# Side-chain replacements in a minibinder against a MarR family regulator

This site posed a problem of mixed chemistry: its helices presented aromatic and aliphatic side chains interspersed with histidines and charged groups, so a binder had to cover oily surface while accommodating polar neighbours. The target was a MarR family transcriptional regulator from Anaerocolumna, and the binder was a 90-residue minibinder with three helices.

Target sequence: MEKNITHEFIMVMNKLRKLTHKHHSKDMVHQGEFMMLGAIHGCMEENRANQKNDPGVKVSELSDKIHSTKPATSKMLNALEEKGYIERISDKKDRRVVYIRLSAAGEKIIKESLHRMHIFAECTIKRMGEEDAKDFIRLLNKFYDAVYEEMKDMKRDKEDCEKE

Starting binder: DDFFDFPFHMLFQILDALYDLFMAMLRKKEAEESEESSEEEEEEIEEKIESLVERLIKLLSIFASFFKGIDPDAVKAFKDFKSALSDFLR

All structures and outcomes here were computed, and none was measured in an assay. Each candidate was made from, and compared with, the best design up to that point, called the parent sequence. All replacements were in the binder.

## p.Phe6Leu/p.Phe8Leu/p.Phe66Asp

The predicted outcome of these replacements was a large loss of binding. Both helix 1 leucines kept their predecessors' partners. In helix 2, Phe66 had lain against target Phe34, Gly38, Ile110 and Leu114, with a backbone hydrogen bond to His41, whereas Asp66 reached only Leu114. A carboxylate probably suited this oily patch poorly, although its effect was not isolated.

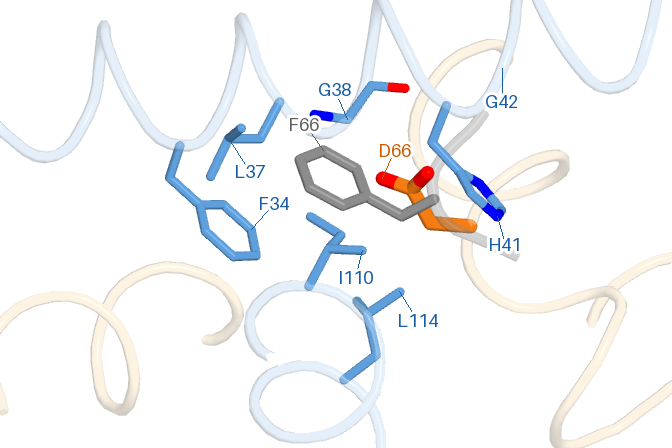
Close-up of p.Phe66Asp near target Phe34, Gly38, Ile110 and Leu114, with the old side chain gray, the new one orange and target residues blue. Throughout, dashed lines are the polar contacts of just the one model drawn; a bond that most other predictions lack is treated as absent in the text.

## p.Phe4Leu/p.Phe66Leu/p.Phe67Met

The model suggested that this set left affinity about where it was, and the parent sequence stayed. Leu66 retained target Phe34, Gly38 and Ile110 but lost Leu114 and the His41 bond. Met67 still met Leu114, while Leu4 added Ile109 and Ser113 to Glu112 and Arg116. Nonpolar chains apparently could stand in for these rings.

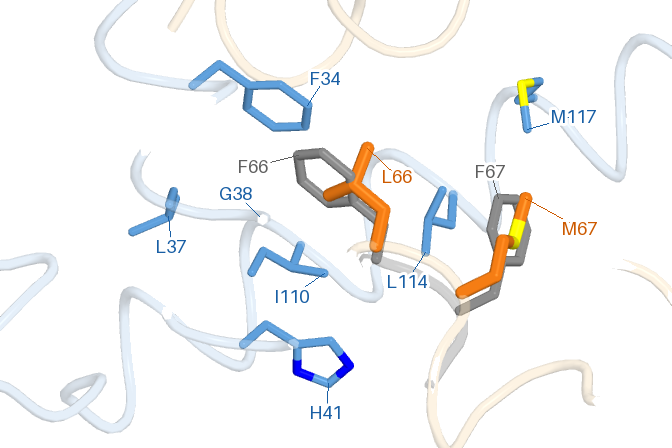
Close-up of p.Phe66Leu/p.Phe67Met with target Phe34, Gly38, Ile110 and Leu114.

## p.Phe3Gly

Following p.Phe3Gly, the binder was predicted to bind about as strongly as before. Phe3, in the N-terminal loop, had touched target Glu33, Leu37, Leu80, Tyr85 and Ile109 and made a backbone hydrogen bond to Ser113. Glycine held no lasting contact, so the ring seemed to contribute less than its many neighbours implied. The replacement was not kept.

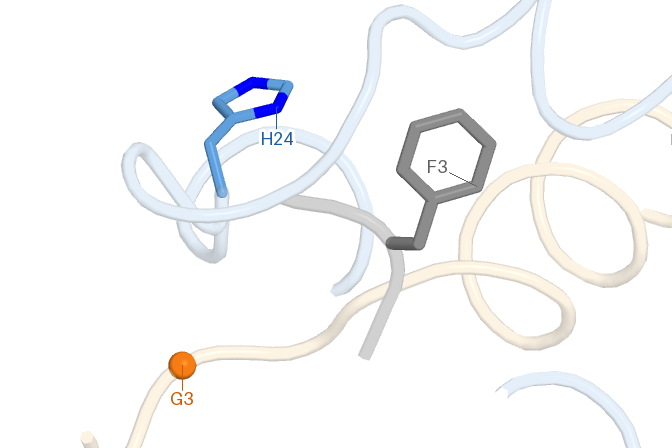
Close-up of p.Phe3Gly with target His24, the old binder overlaid on the new pose.

## p.Asp5Asn

Taken alone, p.Asp5Asn was expected to bind about as tightly as the parent sequence and was set aside. Asp5 in helix 1 had formed a salt bridge with target Arg116, which the neutral amide only grazed. That ion pair appeared dispensable.

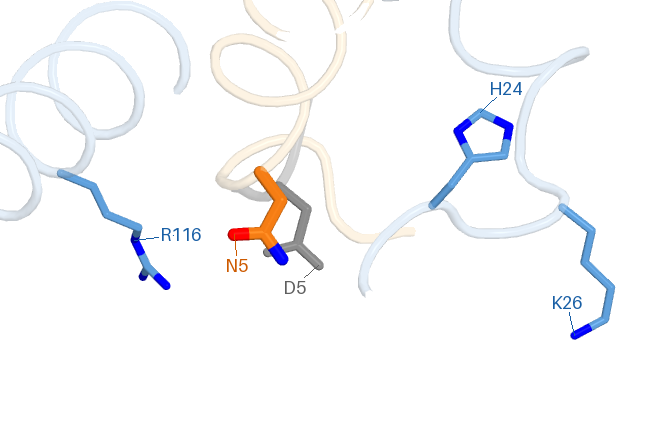
Close-up of p.Asp5Asn with target His24, Lys26 and Arg116.

## p.Phe3Pro

The computed outcome of p.Phe3Pro was essentially no change, so Phe3 remained. Proline gave up the ring's contacts, including target Leu37 and Tyr85, and settled against nothing else. With both a flexible and a rigid residue tolerated, this position looked permissive.

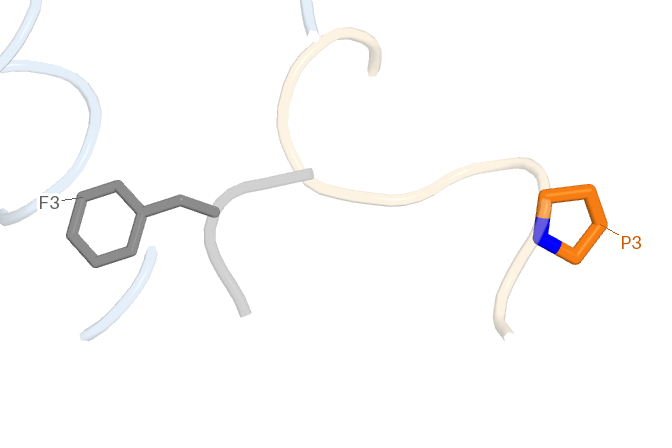
Close-up of p.Phe3Pro, the old binder overlaid on the new pose, with no target residue near enough to draw.

## p.Met25Leu

The model put affinity after p.Met25Leu near its previous level, and the parent sequence stood. In helix 1, leucine preserved methionine's contacts with target Met151 and Met154 and lost Glu150. Either nonpolar chain seemed adequate beside these methionines.

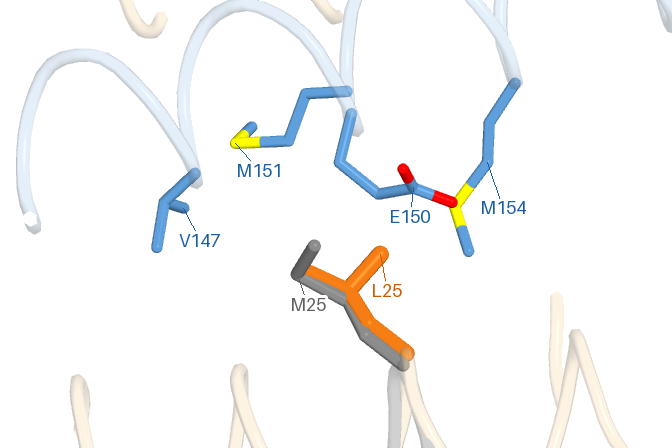
Close-up of p.Met25Leu with target Glu150, Met151 and Met154.

## p.Glu46Asp

After p.Glu46Asp, predicted binding was much as before. Binder Glu46 in helix 2 had only brushed target Lys158, and the shorter acid had no steady partner, so little was probably at stake. It was not retained.

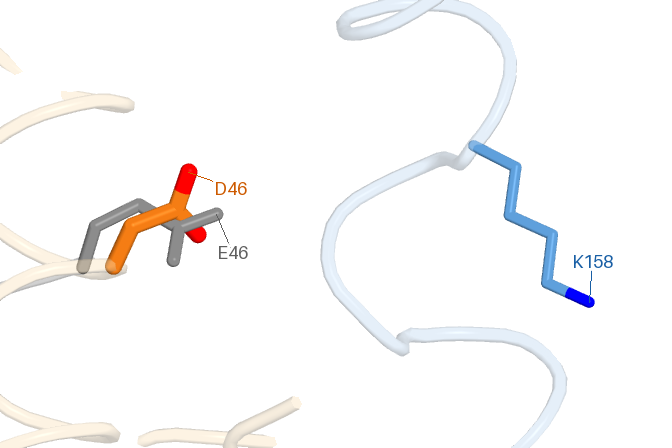
Close-up of p.Glu46Asp with target Lys158.

## p.Phe6Tyr

On its own, p.Phe6Tyr was predicted to bind more tightly, and this candidate became the parent sequence. Tyrosine kept the ring's contacts with target His30, Gln31 and Phe34 and extended to Ser25 and Asp27. Its hydroxyl plausibly suited that polar loop while the ring stayed on Phe34. The gain came despite the loss of a hydrogen bond from binder Gln13 to target Gln31.

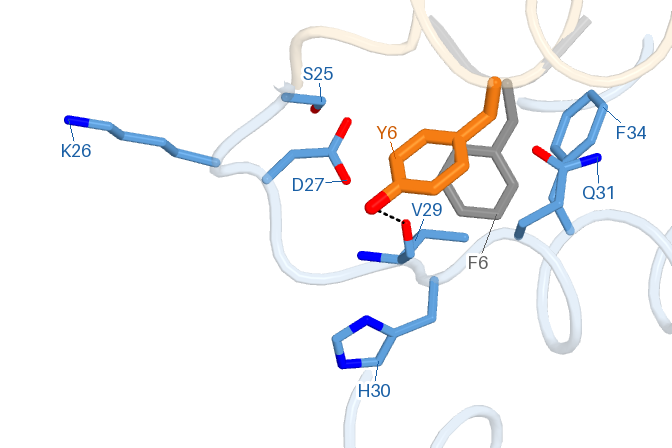
Close-up of p.Phe6Tyr with target Ser25, Asp27, His30, Gln31 and Phe34.

## p.Phe66Gln

The modelled outcome of p.Phe66Gln was a loss of binding, and it was dropped. Glutamine still touched target Phe34 and Leu114 but let go of Met35, Gly38 and Ile110. Together with the aspartate and leucine candidates, this suggested a need for nonpolar bulk here, though not necessarily a ring.

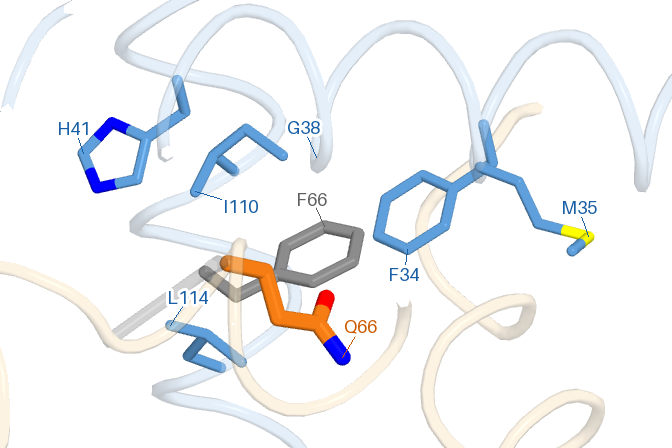
Close-up of p.Phe66Gln with target Phe34, Met35, Gly38, Ile110 and Leu114.

## p.Tyr19Phe/p.Phe63Leu/p.Ser65Thr

The model indicated far lower affinity for this combination, which was discarded. Phe19 in helix 1 added target Ile10 to Met13, Asn14 and Arg17. In helix 2, Leu63 lost the contact with Met117, and Thr65 exchanged serine's hydrogen bond to target Lys65 for contact with Gly38, Ala39 and Gly42. Either helix 2 change could have been costly, but the three effects could not be separated.

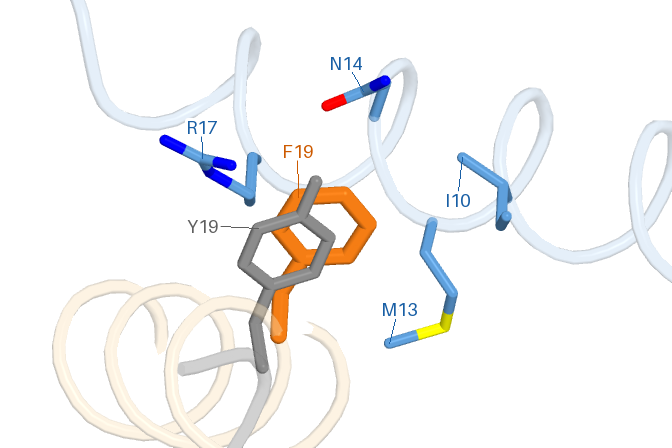
Close-up of p.Tyr19Phe with target Ile10, Met13, Asn14 and Arg17.

## p.Asp5Glu

Following p.Asp5Glu, binding was expected to be about as strong as before, and aspartate stayed. In this parent sequence Asp5 had no persistent target contact, and the longer acid found none either, consistent with a minor role for the position.

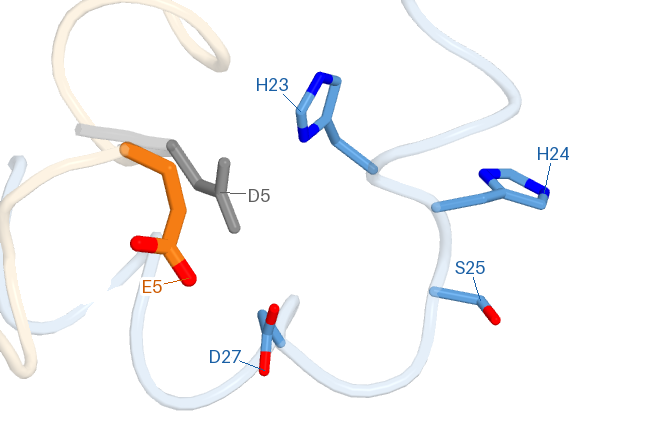
Close-up of p.Asp5Glu with target His23, His24, Ser25 and Asp27.

## p.Phe3Asn/p.Ser65Leu/p.Lys68Trp

Taken together, these replacements were predicted to bind far less tightly and were not kept. Asn3 lost target Tyr85 and Ile109, although this position had tolerated such losses earlier. Leu65 lay against Ala39, Gly42, Cys43 and target Lys65 without serine's hydrogen bond. In the loop after helix 2, Trp68 touched Glu45, Glu46 and Ala49 but gave up lysine's salt bridge to target Glu46 and backbone bond to His41. Trading polar bonds for bulk was a plausible cause.

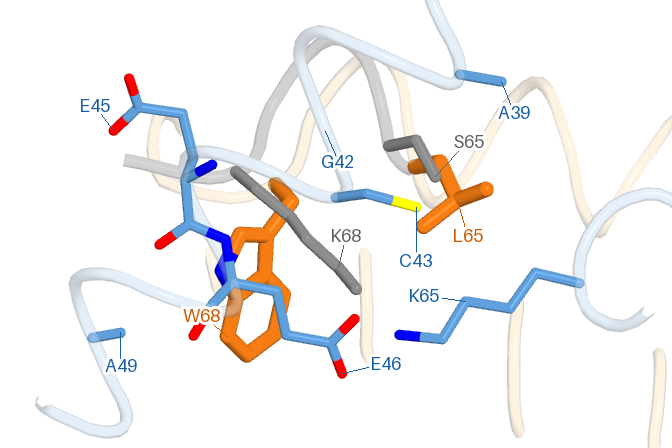
Close-up of p.Ser65Leu/p.Lys68Trp with target Ala39, Gly42, Glu45, Glu46 and Lys65.

## p.Asp1Asn/p.Phe22Lys/p.Ala84Tyr

The computed result of this trio was a large loss of binding, so the parent sequence stood. Previously unengaged, position 1 gained target Ile109 and a hydrogen bond to Glu112. Tyr84 in helix 3 met Tyr148, where alanine had skimmed Tyr144. Phe22 in helix 1 had rested on target Phe9 and Met13, but lysine merely grazed Glu150. Vacating that nonpolar patch was the likeliest explanation, though it was not tested alone.

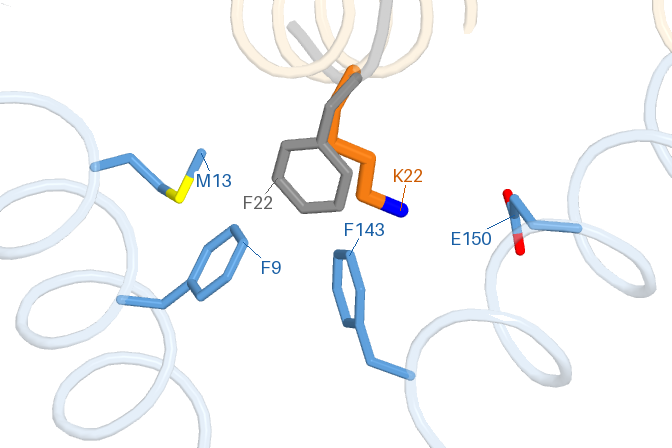
Close-up of p.Phe22Lys with target Phe9, Met13, Phe143 and Glu150.

## p.Tyr19Ile

The model suggested that p.Tyr19Ile raised affinity, and it was carried forward. Isoleucine kept target Met13 and Arg17 and released Asn14, while binder Asp20 gained a salt bridge to Arg17. A compact aliphatic chain may have fitted better here. The bridge alone was no guarantee, since it had also appeared in the unsuccessful Phe19 combination.

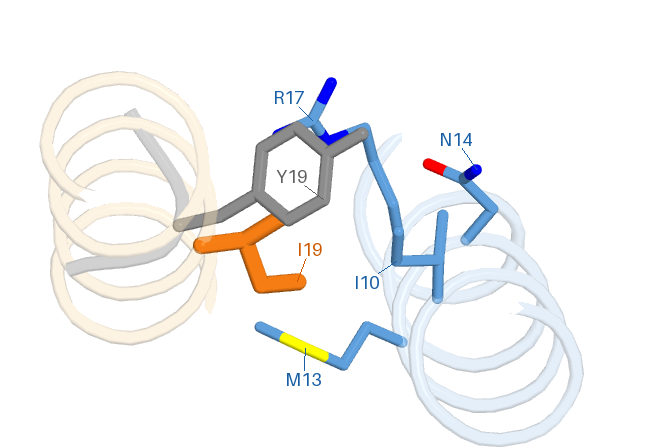
Close-up of p.Tyr19Ile with target Ile10, Met13, Asn14 and Arg17.

## p.Lys29His

With p.Lys29His, the binder was predicted to bind more weakly, and lysine was retained. Lys29 in helix 1 had formed a salt bridge with target Glu150. Histidine, shorter and mostly uncharged, found no stable partner, which suggested that this ion pair mattered.

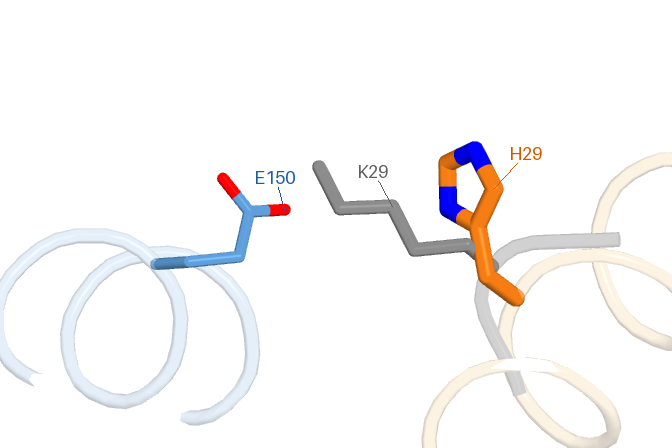
Close-up of p.Lys29His with target Glu150.

## p.Phe4Tyr/p.Met25Leu/p.Ile70Tyr

As a group, these replacements were expected to bind more tightly, and all three entered the parent sequence. Tyr4 kept the same packing and backbone hydrogen bond with target Arg116. Leu25 only brushed Met154, losing Glu150 and Met151. In the loop after helix 2, Tyr70 added His41 and Lys111 to isoleucine's contact with Leu114. A ring with a polar tip plausibly suited this mixed surface, but the gain could be credited only to the set.

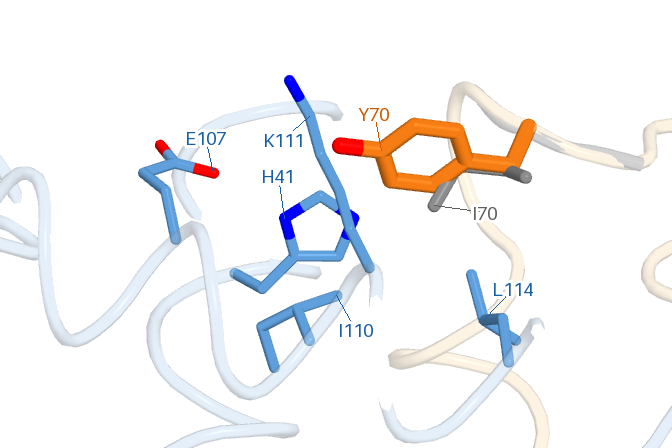
Close-up of p.Ile70Tyr with target His41, Lys111 and Leu114.

## p.Ser65Asn

The predicted effect of p.Ser65Asn was a loss of binding, so serine stayed. Asparagine lay against target Gly38, Ala39 and Gly42 and lacked the hydrogen bond to target Lys65. Threonine and leucine had also lost that bond in weaker candidates, suggesting that this spot close to the target helix favored a small hydroxyl side chain.

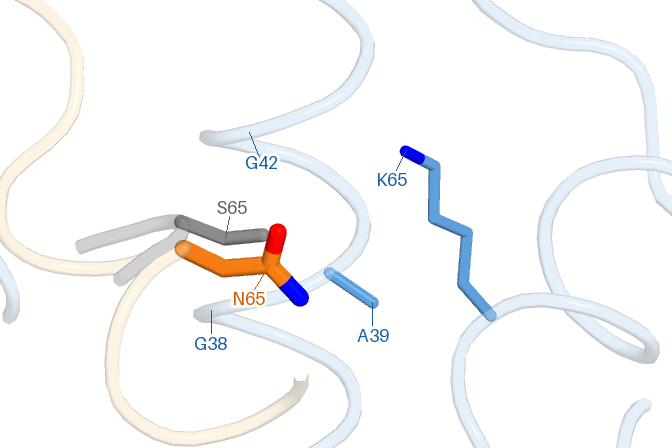
Close-up of p.Ser65Asn with target Gly38, Ala39, Gly42 and Lys65.

## p.Arg90Leu

The model left affinity roughly unchanged by p.Arg90Leu, which was not adopted. The C-terminal arginine had scarcely reached target Lys155, and leucine only skimmed Lys155 and Glu159. The position was probably too peripheral to matter.

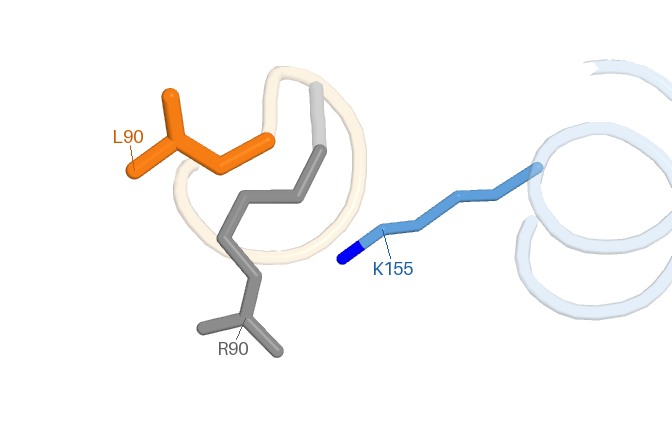
Close-up of p.Arg90Leu with target Lys155.

## The resulting design

The best design carried p.Phe4Tyr/p.Phe6Tyr/p.Tyr19Ile/p.Met25Leu/p.Ile70Tyr. It was predicted to bind far better than the starting binder, with a confidently modelled interface.

Final binder: DDFYDYPFHMLFQILDALIDLFMALLRKKEAEESEESSEEEEEEIEEKIESLVERLIKLLSIFASFFKGYDPDAVKAFKDFKSALSDFLR

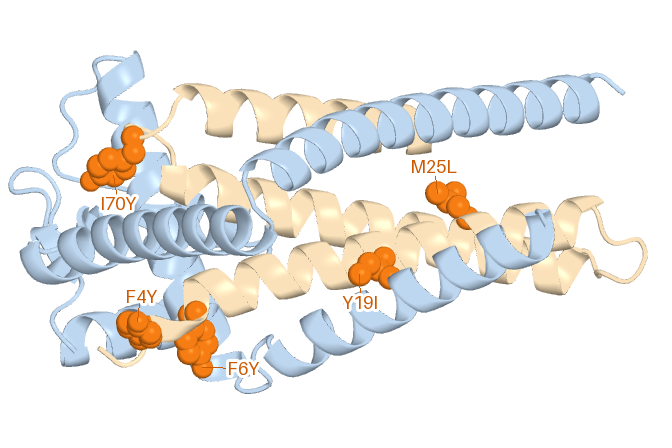
The final complex, with the target pale blue, the binder pale orange and side chains that differ from the start shown as orange spheres.

## What the predictions favored

The predictions favored nonpolar bulk at binder position 66, against target Phe34, Gly38 and Ile110, and isoleucine over tyrosine at 19, beside Met13 and Arg17. Tyrosine was preferred at 6, where an aromatic contact bordered a polar loop. Two polar links appeared worth preserving: binder Ser65 to target Lys65, and binder Lys29 to target Glu150.

Evidence from combined replacements, and therefore less certain, supported Phe22 on target Phe9 and Met13, Phe63 on Met117, Lys68 beside Glu46, and Tyr70 against His41, Lys111 and Leu114. Binder positions 3, 5, 25, 46 and 90 tolerated the single replacements tried. The changes to avoid were polar or charged groups at 66 and probably 22, anything larger than serine at 65, and removal of the positive charge at 29.